# Substitutions at the interface of a minibinder with a Lachnospiraceae polyketide cyclase family protein

The starting design is an 89-residue helical minibinder that lays its third and fourth helices against a largely helical patch of its target, a Lachnospiraceae protein of the polyketide cyclase/dehydrase and lipid transport family. Nothing here has been assayed: all structures and effects on binding are computed predictions.

Target sequence, possibly a single domain: MATINTKASFQCPVQKVWQTVVALTNYSWRRNIEQVEIIKSGKKFIEHTKKGRQTTFRVTASETCRRYDLNMENKLMKGHYTYRFSNDKGETSLEITLDADAKWYFKPFAGFYLKKQVNAYIEDLRKAVEK

Starting binder sequence: DDLEKVLNEFKRLKKAIERGGNIRETLEIFAKILKQLPKDPYFAEYAKFVKKLIKNPGEIDEDEFRDDFIFLVDFIIDLFEDKIKAEKQ

On binder helix 3, Tyr42 meets target Phe112, Tyr46 meets target Phe109, and Phe49 and Leu53 cover target Trp104. Helix 4 sets Phe71, Leu72, Phe75 and Ile76 against a surface that includes target Leu76, Phe109 and Tyr113. Salt bridges border this hydrophobic centre, joining binder Glu64 and Asp68 to target Lys103, Asp78 to target Lys51, and Asp82 to target Lys116. Each variant is made from the running best, initially this design, and compared with it.

## Helix 4 and the preceding loop

The variant p.Phe65Leu + p.Asp67Glu is predicted to bind better and becomes the running best. Leu65 rests against target Tyr105, where phenylalanine made no consistent contact. Glu67, a methylene longer than the aspartate that only grazed target Lys75, forms a salt bridge with it. Either substitution could account for the gain.

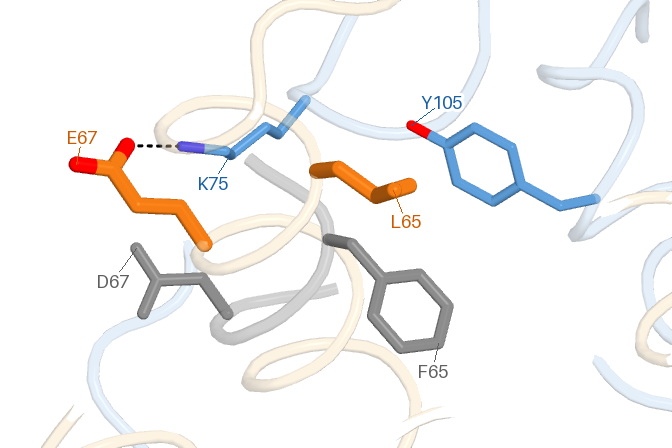
The substitutions p.Phe65Leu + p.Asp67Glu beside target Lys75 and Tyr105, with old side chains gray, new ones orange and target residues blue. Only one of the repeated predictions is pictured each time, with dashes for its possible hydrogen bonds; the text follows the consensus of the predictions, so the two can differ.

With p.Leu65Phe + p.Ile76Phe + p.Leu79Val, predicted affinity rises, and all three are carried forward. The restored Phe65 keeps the contact with target Tyr105. Phe76 reaches target Phe109, which Ile76 had ceased to touch steadily, while Val79 gives up leucine's contacts with target Phe112 and Lys116. The added aromatic packing may outweigh that loss, though its effect is not isolated.

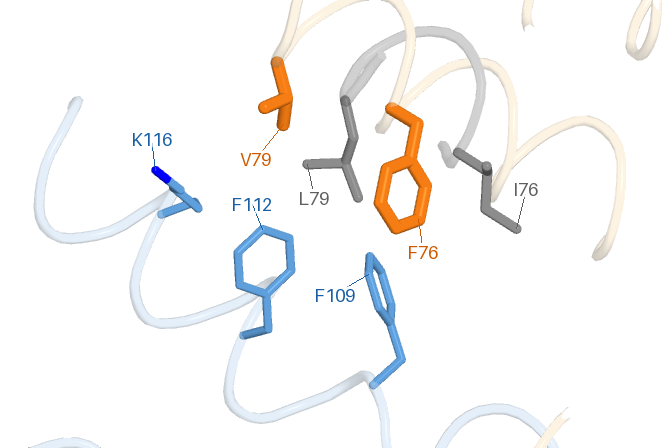
The substitutions p.Ile76Phe + p.Leu79Val with target Phe109, Phe112 and Lys116.

The combination p.Asp68Trp + p.Asp74Tyr + p.Phe75Ile is predicted to be severely damaging and is discarded. No reliable binding arrangement emerges, so only the old contacts offer clues. Asp68 paired with target Lys75 and Lys103, Asp74 with target Lys51 and Arg53, and Phe75 lay among target Phe109, Phe112, Tyr113 and Lys116. Removing both charges and a central ring probably costs too much complementarity.

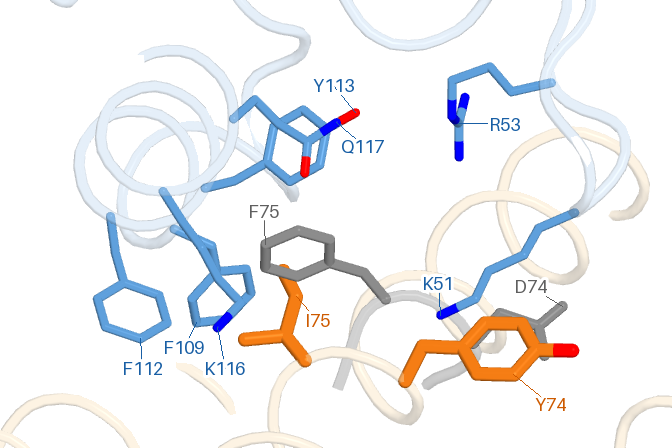
The substitutions p.Asp74Tyr + p.Phe75Ile near target Lys51, Arg53, Phe109, Phe112 and Tyr113.

In the loop, p.Ile60Leu is predicted to be harmless but brings no clear gain, so Ile60 stays. Leucine preserves the contact with target Trp104 and adds one with target Tyr105, suggesting that either aliphatic isomer serves.

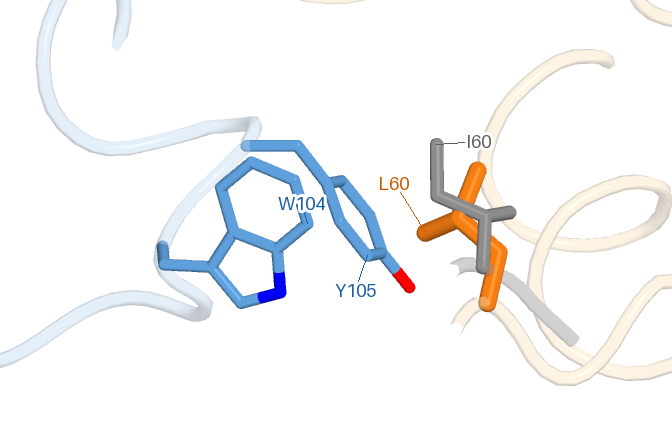
The substitution p.Ile60Leu beside target Trp104 and Tyr105.

## Around target Lys103, Trp104 and Tyr105

Predicted affinity falls sharply with p.Phe49His, which is rejected. From helix 3, Phe49 spans target Trp104, Tyr105 and Pro108, whereas histidine retains only the proline. The smaller, more polar ring appears to cover this hydrophobic surface poorly.

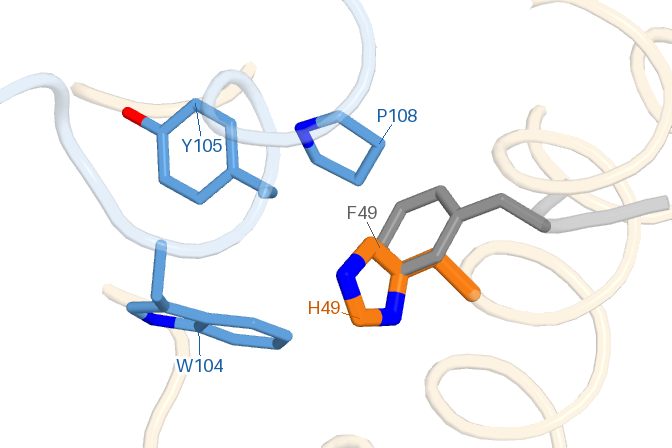
The substitution p.Phe49His with target Trp104, Tyr105 and Pro108.

The helix 4 variant p.Glu64Ala + p.Asp68Thr + p.Phe76Tyr is far inferior by the score and is dropped. Its placement on the target is uncertain. It removes both acidic partners of target Lys103, one of which, Asp68, also hydrogen-bonded to target Tyr105, and it adds a hydroxyl to the ring that faced target Phe109. Any of these could contribute.

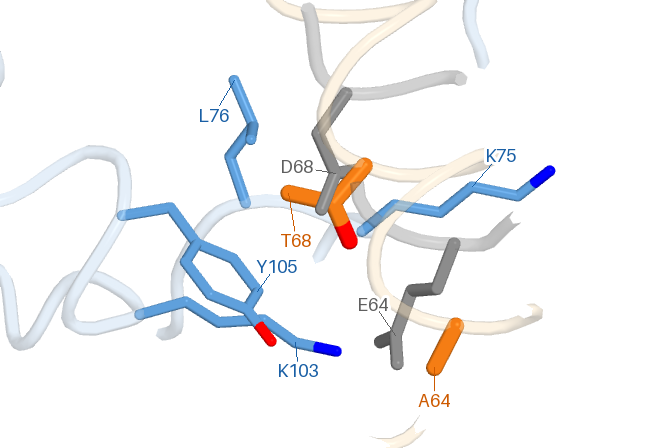
The substitutions p.Glu64Ala + p.Asp68Thr near target Lys75, Leu76, Lys103 and Tyr105.

Alone, p.Glu64Phe is predicted to be harmful, and glutamate is retained. The salt bridge to target Lys103 disappears and the ring finds no lasting contact, so a polar partner for that lysine seems useful.

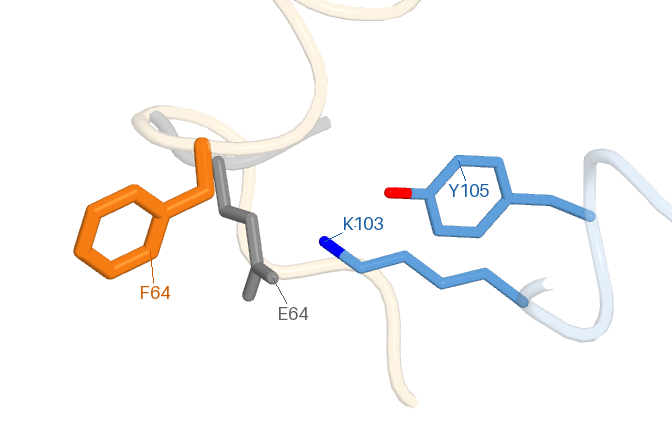
The substitution p.Glu64Phe beside target Lys103 and Tyr105.

The helix 3 variant p.Leu53Phe is predicted to bind worse and is set aside. Both side chains touch target Trp104, but with phenylalanine present, binder Ile60 loses its own contact there. The bulkier ring may crowd out its neighbour.

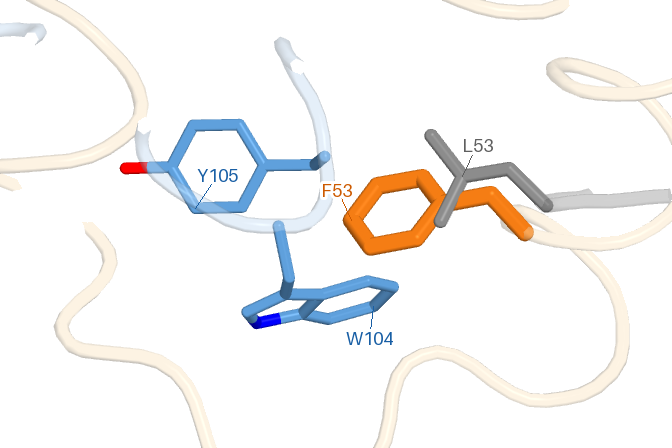
The substitution p.Leu53Phe beside target Trp104 and Tyr105.

## The basic rim and adjoining aromatic residues

With p.Glu67Asn, predicted affinity falls, so Glu67 remains. The shorter, neutral amide only brushes target Lys75, with which glutamate formed a salt bridge. Since the original aspartate also fell short, reach probably matters alongside charge.

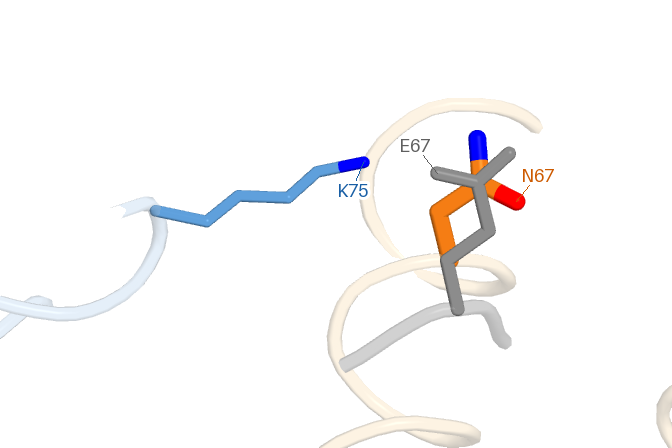
The substitution p.Glu67Asn with target Lys75.

The variant p.Phe49Ile + p.Asp68Trp + p.Phe71Leu is predicted to bind much worse and is not kept. Ile49 retains phenylalanine's partners, and Leu71 exchanges target Leu76 for Phe109. Trp68 gains target Phe106 but forfeits the salt bridges to target Lys75 and Lys103 and the hydrogen bond to target Tyr105. Binder Phe43, Ile60 and Phe65 also lose contacts. The broken polar network is a plausible cause, though not a separable one.

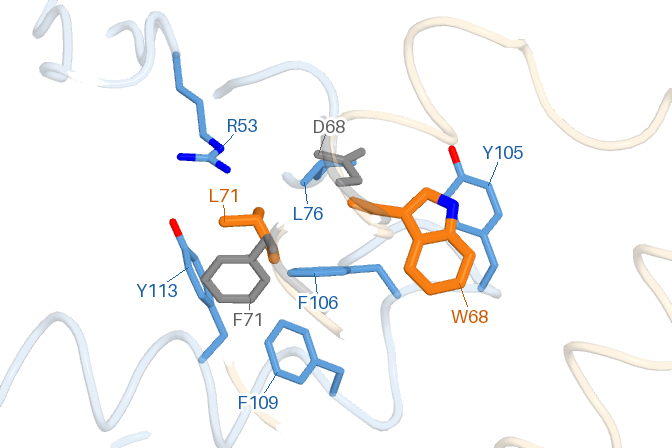
The substitutions p.Asp68Trp + p.Phe71Leu near target Arg53, Leu76, Tyr105 and Phe106, with the old binder laid onto the new pose.

Predicted affinity drops steeply with p.Phe49Tyr + p.Glu64Tyr + p.Phe71Glu, which is discarded. No dependable complex is modelled. Phe71 had nestled among target Arg53, Leu76, Phe106 and Tyr113, a mostly nonpolar setting where a carboxylate is probably costly. The hydroxyl at binder position 49 and the lost charge at 64 may also count.

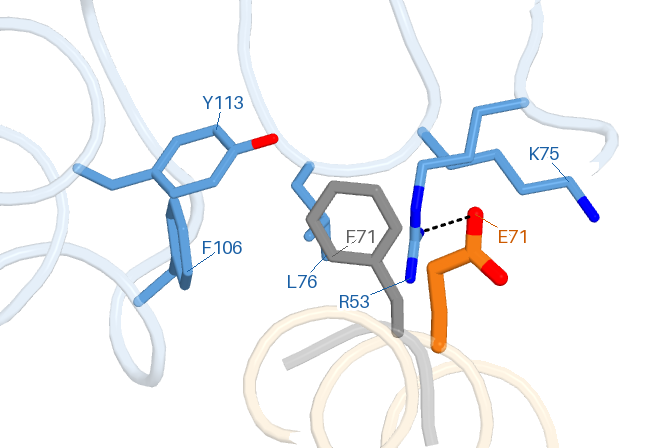
The substitution p.Phe71Glu among target Arg53, Lys75, Leu76, Phe106 and Tyr113.

The pair p.Asp74Trp + p.Phe76Met is predicted to be very harmful and is rejected. Again the binder cannot be placed with confidence. Losing the salt bridges from Asp74 to target Lys51 and Arg53, the ring against target Phe109, or both could explain this.

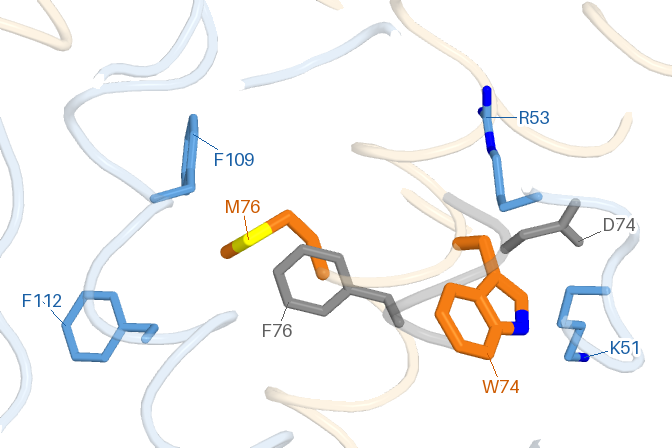
The substitutions p.Asp74Trp + p.Phe76Met with target Lys51, Arg53, Phe109 and Phe112.

## Helix 3 and the surface around target Phe109 and Phe112

The loop substitution p.Pro38Ala is predicted to be strongly advantageous and enters the running best. Neither residue makes a sustained target contact, so direct interactions do not explain the result. Elsewhere, binder Phe30 and Phe49 gain target Phe109. Binder Tyr46 takes over target Phe112 from Tyr42, giving up target Pro108 and a hydrogen bond to the backbone of target Tyr105. Removing proline's backbone constraint may let the helices settle differently.

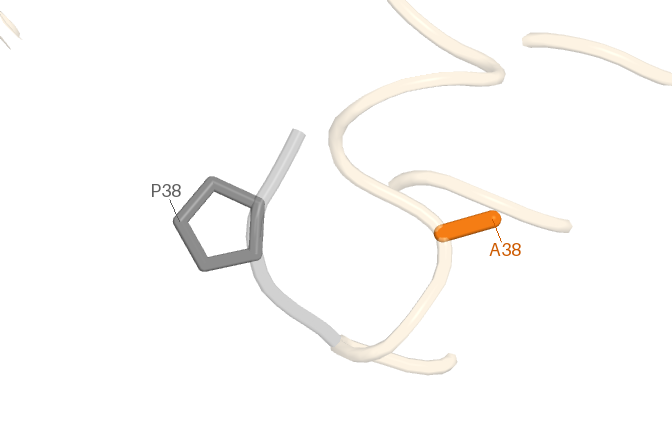
The substitution p.Pro38Ala, with the old binder laid onto the new pose and no target residue near enough to draw.

On this background, p.Phe49His is far inferior by the score, and Phe49 stays. Phenylalanine now touches target Trp104, Tyr105, Pro108 and Phe109, but histidine again holds only Pro108. The repetition supports a need for broad hydrophobic coverage here.

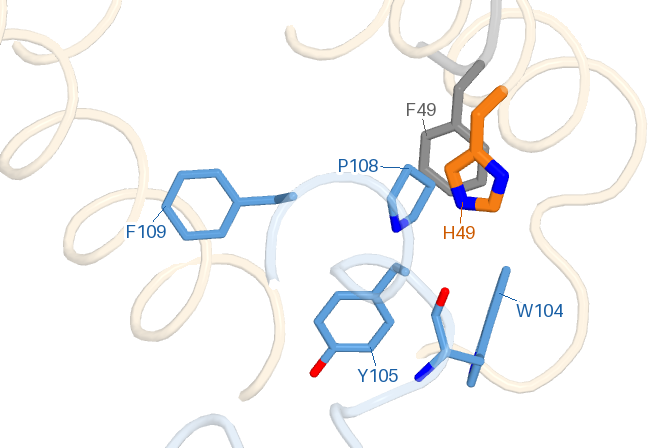
The substitution p.Phe49His with target Trp104, Tyr105, Pro108 and Phe109.

The substitution p.Tyr46Phe is predicted to be helpful and is adopted. The ring keeps target Phe109 and Phe112 and adds Pro108, while binder Tyr42 regains target Phe112 and binder Val79 loses it. With its hydrogen bond to the target already gone, the hydroxyl may have been hindering close packing.

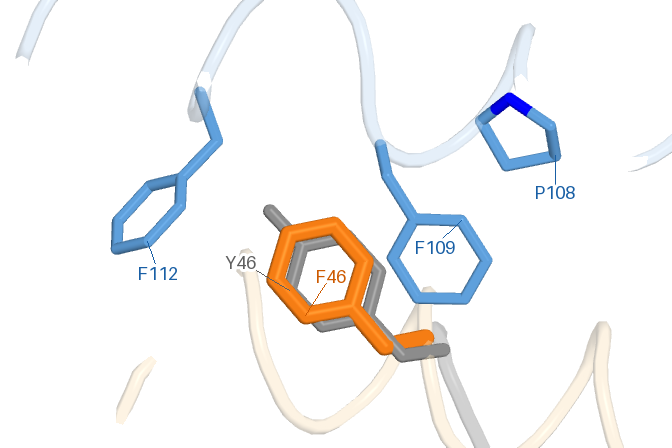
The substitution p.Tyr46Phe against target Pro108, Phe109 and Phe112.

The pair p.Tyr42Gln + p.Glu64Ser is predicted to be tolerated, leaving the running best unchanged. Gln42 still lies against target Phe112, and Ser64 replaces the salt bridge to target Lys103 with a hydrogen bond. New contacts from binder Val79 and Asp82 to target Lys116 may offset any loss.

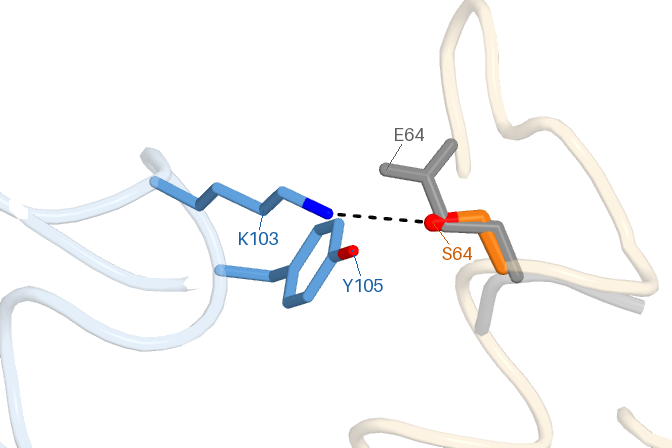
The substitution p.Glu64Ser beside target Lys103 and Tyr105.

The variant p.Tyr42Gly + p.Leu72Met + p.Phe76Trp is predicted to bind far worse and is dropped. Gly42 scarcely reaches target Phe112, whereas Met72 and Trp76 keep their predecessors' partners. Despite some new contacts elsewhere, binder Phe30 and Phe49 lose target Phe109, and Phe49 also loses target Trp104. Together the substitutions seem to disturb the aromatic centre.

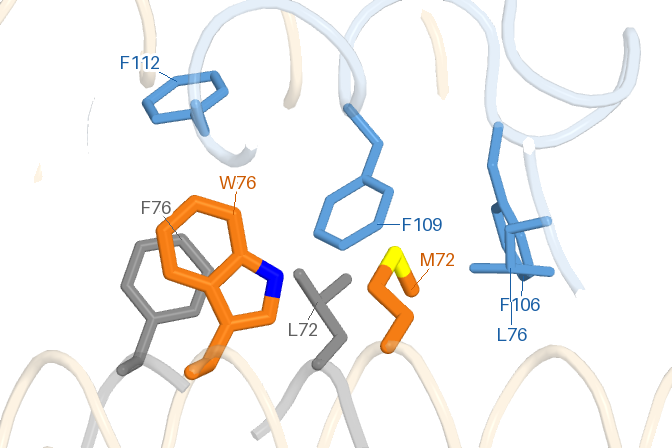
The substitutions p.Leu72Met + p.Phe76Trp near target Leu76, Phe106, Phe109 and Phe112.

## The interface as a whole

The overall best design carries p.Pro38Ala + p.Tyr46Phe + p.Asp67Glu + p.Ile76Phe + p.Leu79Val. It is predicted to bind far better than the start, with a confidently modelled interface.

Final binder sequence: DDLEKVLNEFKRLKKAIERGGNIRETLEIFAKILKQLAKDPYFAEFAKFVKKLIKNPGEIDEDEFREDFIFLVDFFIDVFEDKIKAEKQ

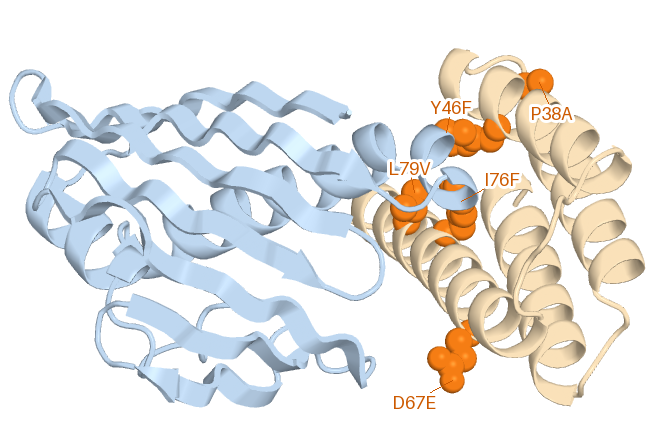
The final complex, with the target pale blue, the binder pale orange and side chains that differ from the start as orange spheres.

The predictions favor a phenylalanine-rich binder face, at positions 30, 43, 46, 49, 65, 71, 75 and 76, over the target's hydrophobic stretch from Trp104 to Tyr113. Single substitutions support Phe46 and Phe49 most directly. Beside target Trp104, aliphatic residues suit the binder: leucine at 53, and isoleucine or leucine at 60. Away from the contact surface, alanine is preferred to proline at 38.

At the rim, the predictions favor acidic binder residues facing the target's lysines and arginine, notably Asp68 and Asp74, although these are only ever replaced in combination. Glutamate is preferred to asparagine at 67, though in the final model it makes a backbone hydrogen bond with target Arg53 rather than a salt bridge to target Lys75. Position 64 appears to need a polar partner for target Lys103, not necessarily a charged one. The models disfavor histidine at 49, phenylalanine at 53 or 64, and combinations that strip the rim aspartates or substantially reshape the aromatic centre.